The target was a PilZ domain-containing protein from Acidobacteriota. Its binding site lay across several strands, with neighbouring loops and a short helical stretch.

Target sequence: MDEANLSKTENAGNRAKGIQPGAIVIVILHSPREKCWGVLDEISAAGIFLRGLDLNAFDDWVRTIIHDEPFMGLSDQFFPMWRVERISRDERAGGVASLAEQFEQRTRRSISEFL

Starting sequence of the 80-residue minibinder: GLSYEEAKKLFNDNAPFFEEFSKELYEAISKIDPEKGKSYKSAEDFLYKQVSIAEEYEEEIKKNPKLYEKYLTFKSLIEQ

The two are predicted to dock like this:
């Protein structure tokens, strides 16, 4: 695989290798319970580094983009591995658009402008 | 303070120890104050908050001498 690990095309075509840095993911945490969405920057024995936001803020973020309003956007976050319950790709499933697709449908902007 | 890249390097250099300490600190504190250890806004925020939590609950941490030694080591790595 080429070093272009942030390429959207390469991530879409390379599902057999699993979730790689640069993928857009949903992270489910425990102790306490949280759900986050963003770009996986790195995964190591210590934990995961995510540039993202709390899922509860996703709709607000979309609306700020639509209305050309200031918003903090994505931020760097760290979660220790013992808190991580699950990491899932942000992808279409069962007819439900991925969050990245919903972002693009609602804002008329490419998600790559904001990652 | 620590930048994102500095925090990342520090974790990479000390991964097993940081995992062990942060989990043991959480386990010790959550019995007393389960709301400590909520979401962190950044990797560096997480590191500094581990120190501040341990300072706030120092009397409790001292009941476990091995955990207290890990705290002192952790703090020295963050504050160099």

The target's strands offered hydrophobic Phe49, Phe78 and Pro80 alongside acidic Glu34, Asp41, Glu42 and Asp76. Its loops contributed Ser31, Pro32, Ala45 and Ala46, and its helical stretch Met81 and Trp82. The binder met this surface with its first two helices and the loop between them.

All structures and effects on binding were computed, not measured. Each mutant was made from, and compared with, the parent sequence, meaning the best design up to that point. Changes always refer to the binder.

## Mutant 1: p.Glu19Asn

Glu19, in the binder's first helix, hydrogen-bonded to the backbone of target Met81 and Trp82 and rested against Met81. For p.Glu19Asn, predicted binding was far higher, and the change was carried forward.

Asn19 kept those bonds and leaned on Trp82 instead, while binder Asn12 gained a hydrogen bond to the backbone of target Ala46. A neutral amide probably cost less to bury than a charged carboxylate.

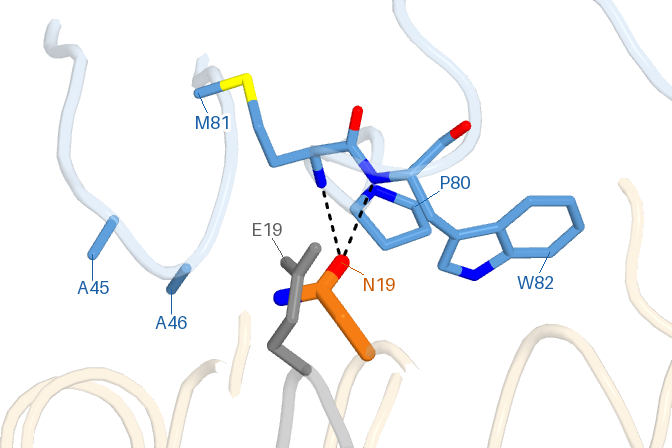
The p.Glu19Asn change, with the old side chain gray, the new one orange, and target residues including Met81 and Trp82 blue. Throughout, dashed lines are the polar contacts of just the one model drawn; the discussion ignores those that don't recur across predictions.

## Mutant 2: p.Asn19Trp and p.Tyr26Ser

In the first helix, Asn19 bonded to the target backbone, and Tyr26 lay against target Ser31, Pro32 and Trp82. According to the prediction, this mutant bound far worse than the parent sequence.

No reliable pose emerged. Tryptophan may have crowded the site, or serine may have removed needed aromatic packing; the effects could not be separated.

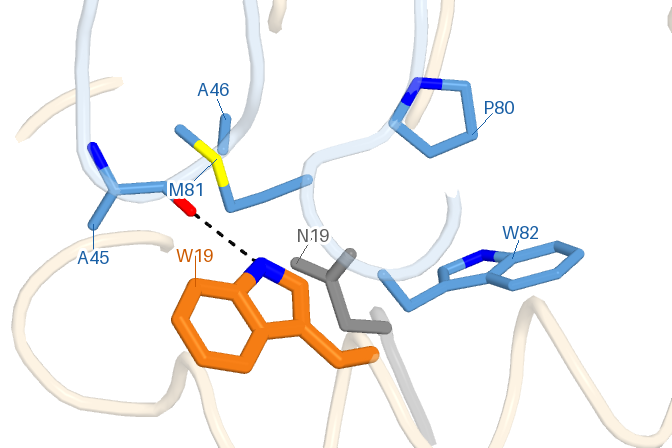
The p.Asn19Trp change beside target Pro80, Met81 and Trp82.

## Mutant 3: p.Lys23Arg and p.Tyr40Asn

Lys23 in the first helix touched target Trp82, and Tyr40 in the loop made a backbone-to-backbone hydrogen bond with target Phe78. What the pair did, basically, was boost predicted binding, and both changes were kept.

Arg23 stayed against Trp82, while Asn40 hydrogen-bonded to target Glu34. Binder Tyr4 and Lys8 gained polar contacts with target Asp41, and binder Asn12 switched from target Ala46 to Glu42. Better pairing with these acids plausibly helped, though neither change was tested alone.

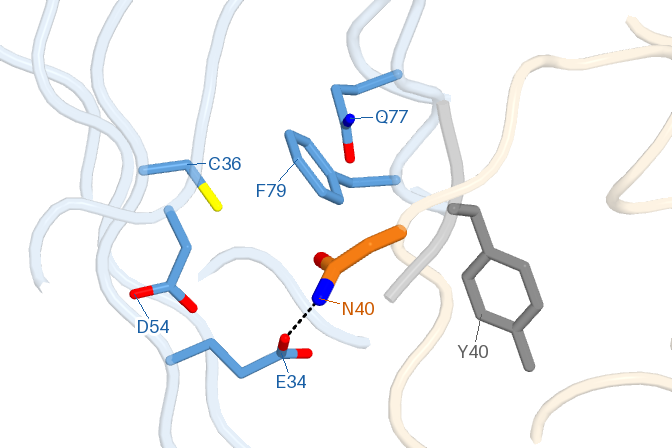
The p.Tyr40Asn change near target Glu34, Gln77 and Phe79, with the old binder laid onto the new pose.

## Mutant 4: p.Lys38Phe and p.Phe46Ala

Lys38 in the loop rested on target Pro32 and Glu34, and Phe46 in the second helix on target Phe78 and Pro80. Modelled target engagement was reduced relative to the parent sequence.

Binder Phe38 only grazed target Arg83, and binder Ala46 scarcely reached Phe78. Binder Ser42 also lost its backbone bond to target Asp76. Removing a ring from the hydrophobic patch was a likely cost, although the loop change may have contributed.

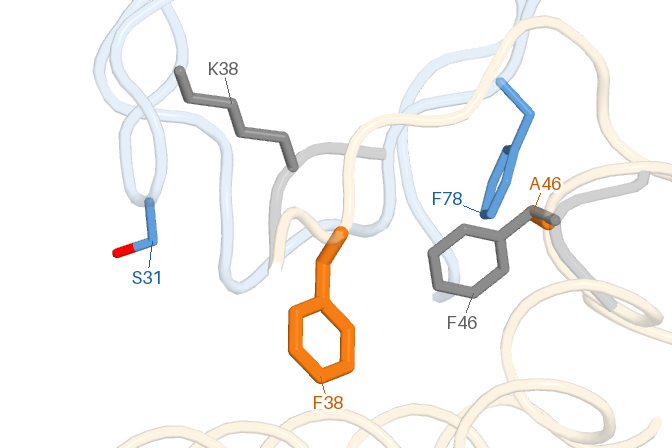
The p.Lys38Phe and p.Phe46Ala changes with target Ser31 and Phe78, the old binder overlaid on the new pose.

## Mutant 5: p.Phe11Gln and p.Tyr26Arg

Both rings belonged to the first helix: Phe11 touched target Ala46 and Phe78, and Tyr26 touched target Ser31, Pro32 and Trp82. For this pair, predicted binding was far lower.

The binder could not be placed with confidence. Flexible polar side chains presumably substituted poorly for rings on largely nonpolar surfaces, but either change could have been responsible.

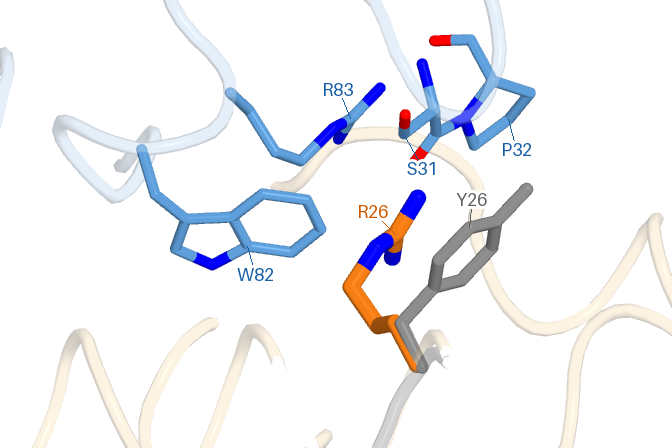
The p.Tyr26Arg change near target Ser31, Pro32 and Trp82, with the mutant laid onto the earlier pose.

## Mutant 6: p.Lys38His

The loop's Lys38 lay against target Pro32 and Glu34. According to the prediction, the p.Lys38His mutant bound about as well as the parent sequence, which was retained.

His38 kept only the Pro32 contact, suggesting that lysine's contact with Glu34 added little.

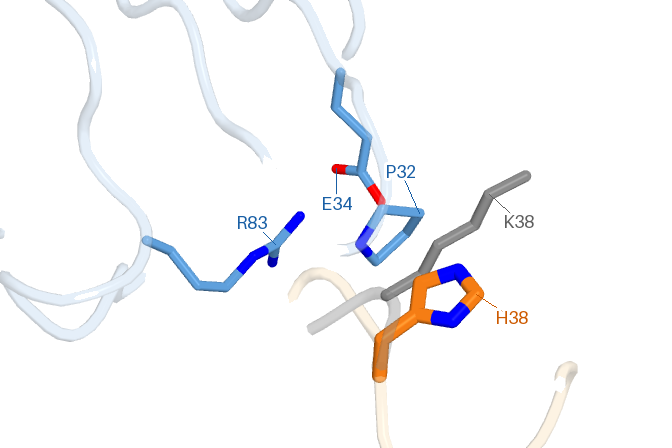
The p.Lys38His change beside target Pro32, Glu34 and Arg83.

## Mutant 7: p.Phe11Tyr and p.Lys38His

Binder Phe11 sat on target Ala46 and Phe78, and binder Lys38 on target Pro32 and Glu34. What these changes did, essentially, was leave predicted binding as it was.

Tyr11 preserved the ring's contacts and added target Phe49, while His38 again touched Pro32. The hydrophobic patch seemed to accommodate a hydroxyl without rewarding it.

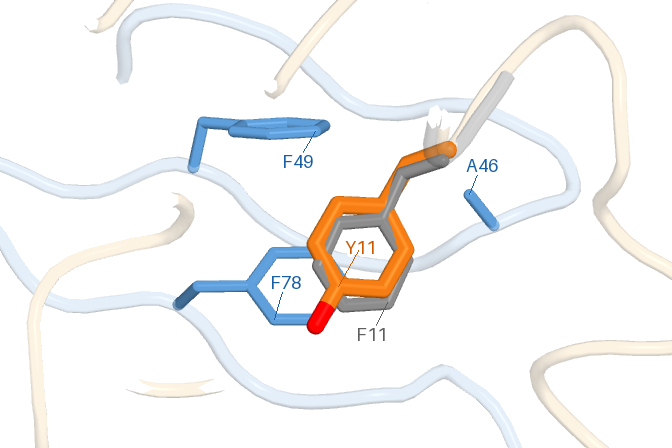
The p.Phe11Tyr change among target Ala46, Phe49 and Phe78.

## Mutant 8: p.Tyr26His and p.Asn40Phe

Binder Tyr26 covered target Ser31, Pro32 and Trp82, while the loop's Asn40 hydrogen-bonded to target Glu34. The computed effect was weaker target engagement than with the parent sequence.

His26 bonded to the Ser31 backbone and still touched Trp82, but left Pro32. Phe40 made a backbone bond with target Phe78 in place of the Glu34 bond, and the first helix lost polar contacts with target Asp41 and Glu42. This resembled the earlier Tyr40 arrangement, hinting that a ring suited position 40 poorly, though His26 may have shared the blame.

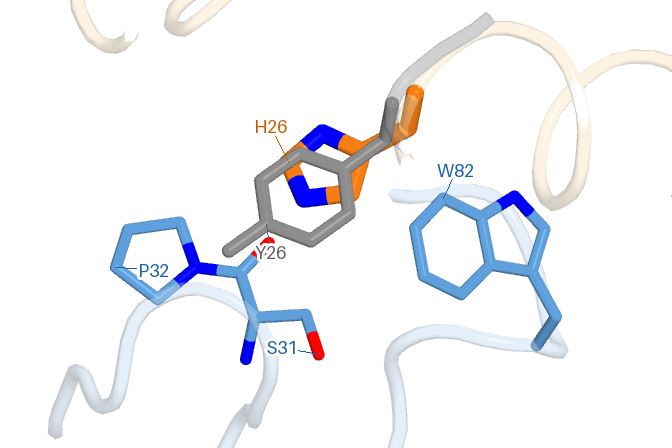
The p.Tyr26His change against target Ser31, Pro32 and Trp82.

## Mutant 9: p.Lys38Val

Valine replaced the loop lysine that touched target Pro32 and Glu34. For p.Lys38Val, predicted binding held steady.

Val38 made no lasting target contact, while binder Asn40 picked up target Phe79 and Arg83. The lysine's contacts appeared dispensable, or were offset by this adjustment.

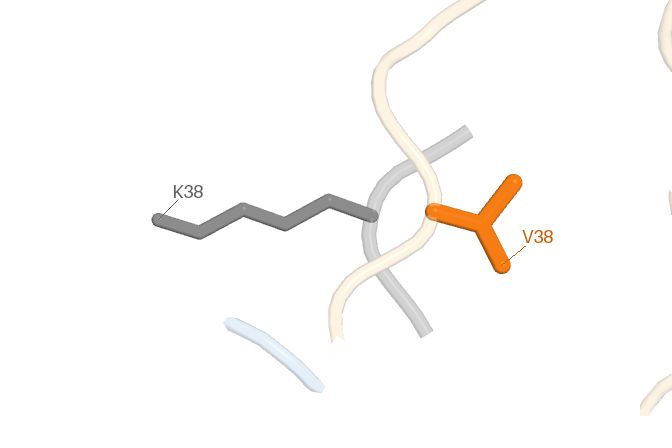
The p.Lys38Val change, with the old binder laid onto the new pose and no target residue close enough to draw.

## Mutant 10: p.Asn40Leu

The loop's Asn40 hydrogen-bonded to target Glu34; leucine is similar in size but nonpolar. According to the prediction, this mutant bound worse than the parent sequence.

Leu40 found no stable partner, and the backbone bonds from binder Lys41 and Ser42 to target Phe78 and Asp76 disappeared. This isolated change suggested that asparagine helped seat the loop along the target strand.

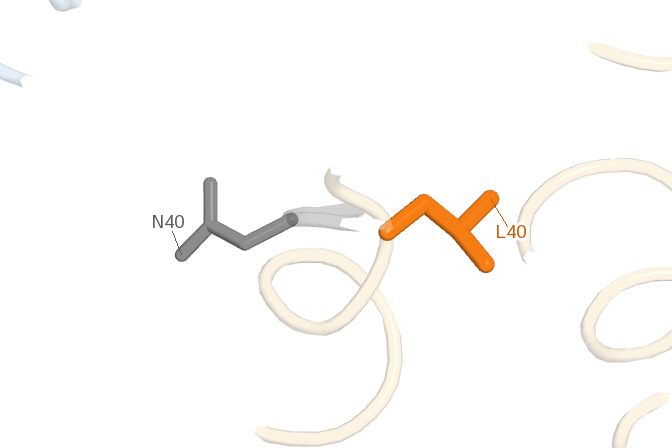
The p.Asn40Leu change, with the old binder overlaid on the new pose and no target residue near enough to show.

## Mutant 11: p.Phe11Leu and p.Gly37Phe

Phe11 in the first helix touched target Ala46 and Phe78, and the backbone of Gly37 in the loop hydrogen-bonded to target Arg83. What the pair did was raise predicted binding, and both changes entered the parent sequence.

Leu11 settled against target Phe49 and Phe78, whereas Phe37 only brushed target Pro32 and Glu34. Binder Asn19 gained a bond to the backbone of target Ala45. Leucine may have fitted the aromatic patch better, or replacing flexible glycine may have steadied the loop; neither could be credited alone.

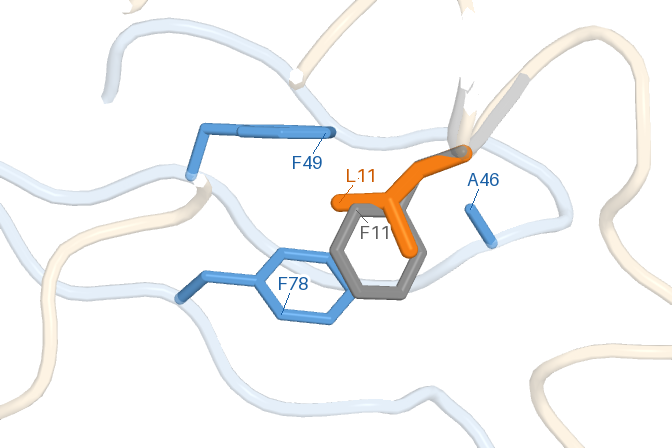
The p.Phe11Leu change among target Ala46, Phe49 and Phe78.

## Mutant 12: p.Tyr4Glu and p.Arg23Lys

Tyr4, early in the first helix, hydrogen-bonded to target Asp41 and touched target Phe49; binder Arg23 lay on target Trp82. Modelled target engagement was comparable to that of the parent sequence.

Glu4 sat near the like-charged target Asp76 without evident penalty, and Lys23 still touched Trp82. That lysine served again pointed tentatively to Asn40 as the source of mutant 3's gain.

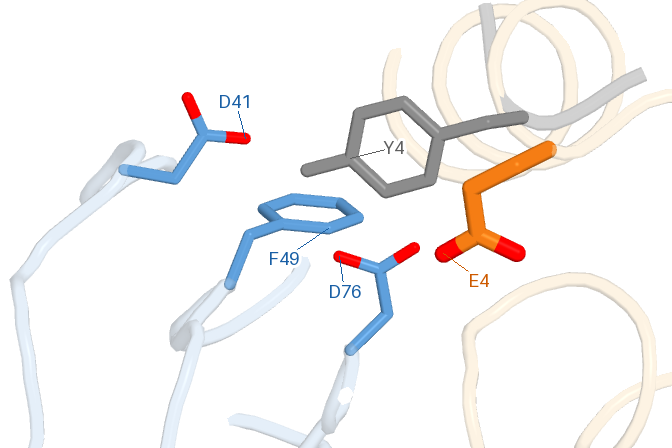
The p.Tyr4Glu change near target Asp41, Phe49 and Asp76.

## Mutant 13: p.Tyr4Lys and p.Ser39Gln

Binder Tyr4 contacted target Asp41 and Phe49, while the loop's Ser39 had no regular partner. For this pair, predicted binding was about level.

Lys4 formed a salt bridge with target Asp76, and Gln39 remained unengaged. Opposite charges at position 4 had thus fared alike, perhaps because water screened them.

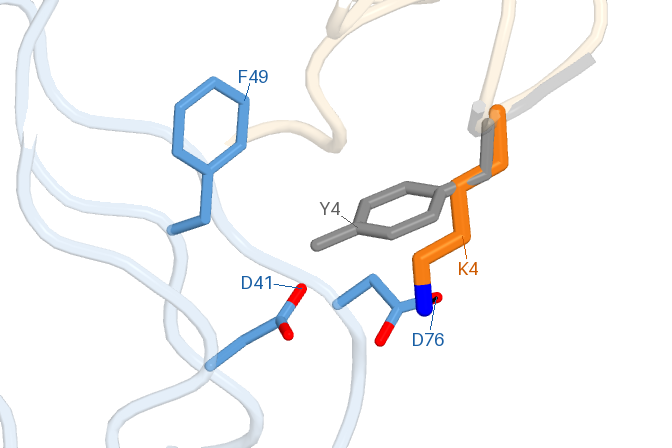
The p.Tyr4Lys change near target Asp41, Phe49 and Asp76.

## Mutant 14: p.Tyr4Asp and p.Lys8Arg

In the first helix, Tyr4 hydrogen-bonded to target Asp41, Lys8 formed salt bridges with target Asp41 and Glu42, and both touched target Phe49. According to the prediction, this mutant bound much like the parent sequence.

Arg8 reproduced lysine's contacts, while Asp4 lay near target Asp76. Binder Ser42 and Ala43 lost some packing. A conservative swap and a tolerant position probably explained the result.

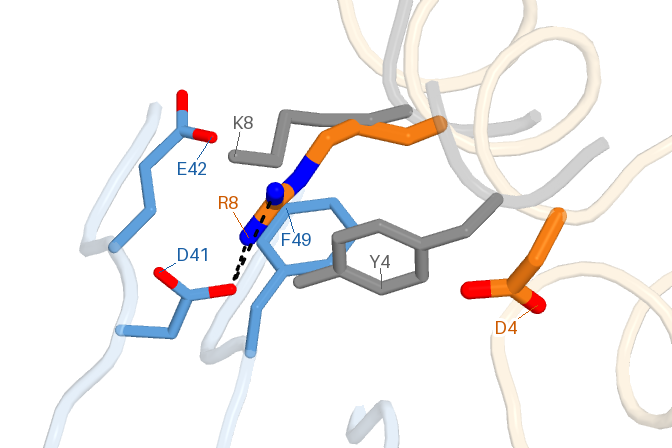
The p.Lys8Arg and p.Tyr4Asp changes beside target Asp41, Glu42 and Phe49.

## Mutant 15: p.Asn12Ser and p.Lys41Ser

Asn12 in the first helix hydrogen-bonded to target Glu42 and Ser44, and the loop's Lys41 paired its backbone with that of target Phe78. Basically, these changes left predicted binding where it was.

The shorter Ser12 hardly reached the target, so asparagine's bonds were apparently worth little. Ser41 kept the backbone bond, which required no particular side-chain atom.

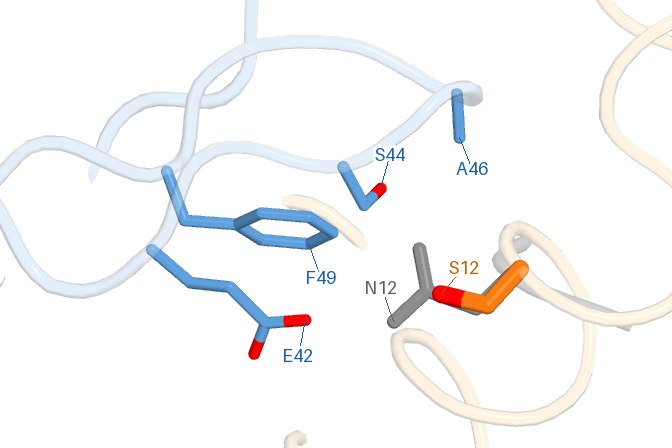
The p.Asn12Ser change near target Glu42, Ser44 and Ala46.

## Mutant 16: p.Glu58Lys

Glu58, in the second helix, had no persistent target contact. With its charge reversed, computed target engagement was comparable to that of the parent sequence.

Lys58 made no such contact either, presumably lying too far from the site to matter.

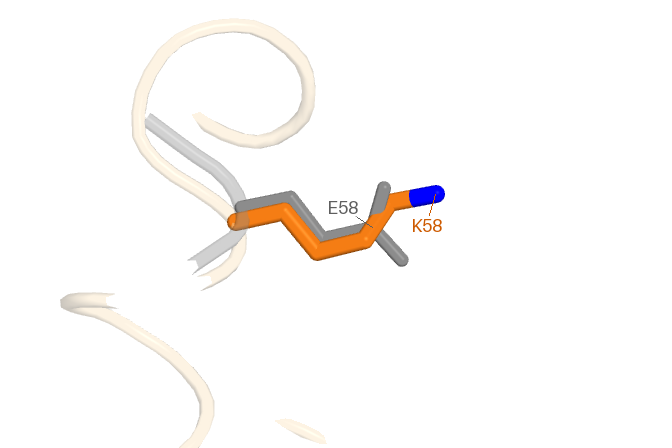
The p.Glu58Lys change, with no target residue close enough to draw.

## Mutant 17: p.Tyr4Gln and p.Asn19Leu

Binder Tyr4 contacted target Asp41 and Phe49, and binder Asn19 hydrogen-bonded to the backbone of target Ala45, Ala46, Met81 and Trp82. For this pair, predicted binding was steady.

Gln4 skimmed target Asp76, while Leu19 nestled against target Ala46, Pro80, Met81 and Trp82. Nonpolar packing seemingly compensated for the lost hydrogen bonds, consistent with charge having been the original glutamate's drawback.

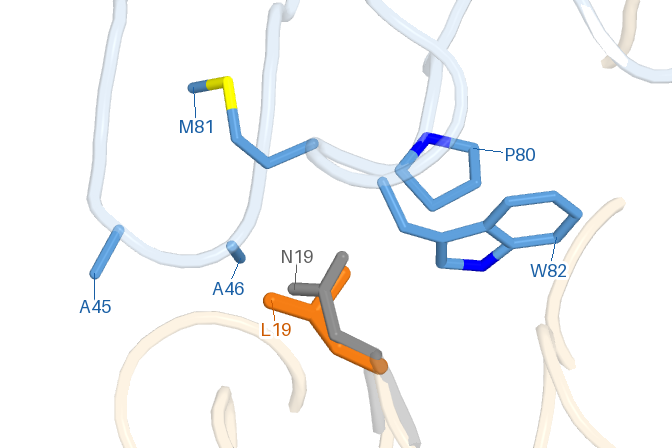
The p.Asn19Leu change among target Ala46, Pro80, Met81 and Trp82.

## Mutant 18: p.Lys8Met

Binder Lys8 formed salt bridges with target Asp41 and Glu42 and lay across target Phe49. According to the prediction, the p.Lys8Met mutant bound about as well as the parent sequence.

Met8 retained only the Phe49 contact. Exposed salt bridges often barely repay the cost of displacing water, which may have applied here.

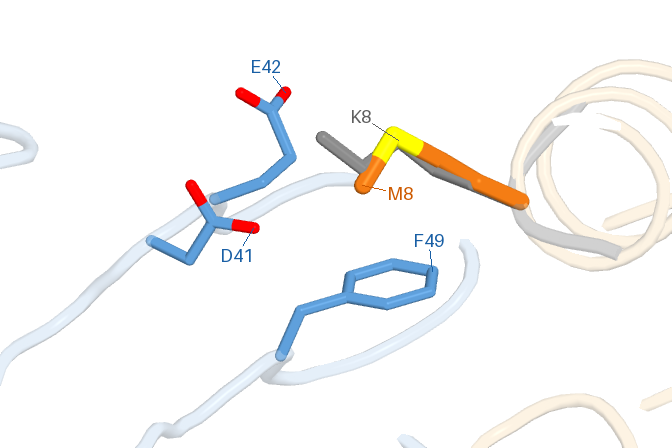
The p.Lys8Met change beside target Asp41, Glu42 and Phe49.

## Mutant 19: p.Asn19Phe and p.Arg23Leu

Binder Asn19 bonded to the target backbone and, like binder Arg23, touched target Trp82. Predicted target engagement remained comparable to that of the parent sequence.

Phe19 lay against target Met81 and Trp82, and Leu23 against Trp82. Packing again appeared to stand in for hydrogen bonds, and position 23 seemed not to need a charge.

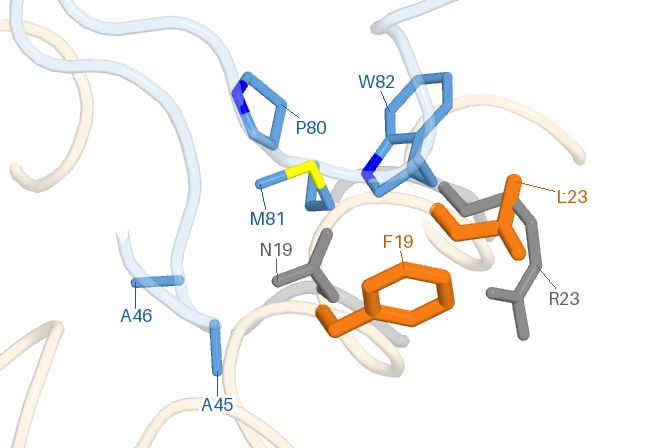
The p.Asn19Phe and p.Arg23Leu changes near target Pro80, Met81 and Trp82.

## The resulting design

The best design overall was mutant 11, predicted to bind far better than the start. It carried p.Phe11Leu, p.Glu19Asn, p.Lys23Arg, p.Gly37Phe and p.Tyr40Asn.

Final sequence: GLSYEEAKKLLNDNAPFFNEFSRELYEAISKIDPEKFKSNKSAEDFLYKQVSIAEEYEEEIKKNPKLYEKYLTFKSLIEQ

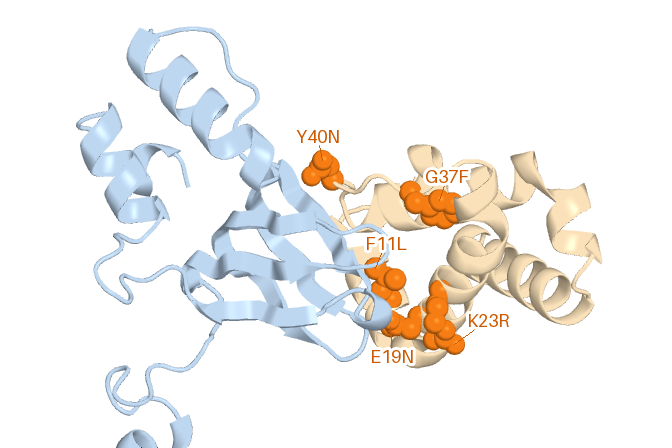
The whole final complex, with the target pale blue, the binder pale orange, and side chains differing from the start as orange spheres.

## What the target wanted from a binder

The predictions favored nonpolar cover for target Phe49, Phe78 and Pro80, supplied by binder Leu11, Ala43 and Phe46, and packing around target Trp82 from binder Tyr26 and an arginine, lysine or leucine at position 23. At binder position 19 they favored a neutral residue: asparagine gave the largest gain, and leucine and phenylalanine matched it in paired changes.

In the binder's loop, they favored backbone pairing of positions 41 and 42 with target Phe78 and Asp76, and asparagine at 40, although its Glu34 bond was not a steady feature of the final interface. Phe37 was supported only together with Leu11. Binder positions 4, 8, 12, 39 and 58 tolerated the replacements tried, and 38 accepted histidine or valine.

The predictions argued against glutamate at 19 and leucine, probably also aromatic rings, at 40. Less certainly, because the evidence came from paired changes, they argued against glutamine at 11, tryptophan at 19, and giving up Tyr26 or Phe46.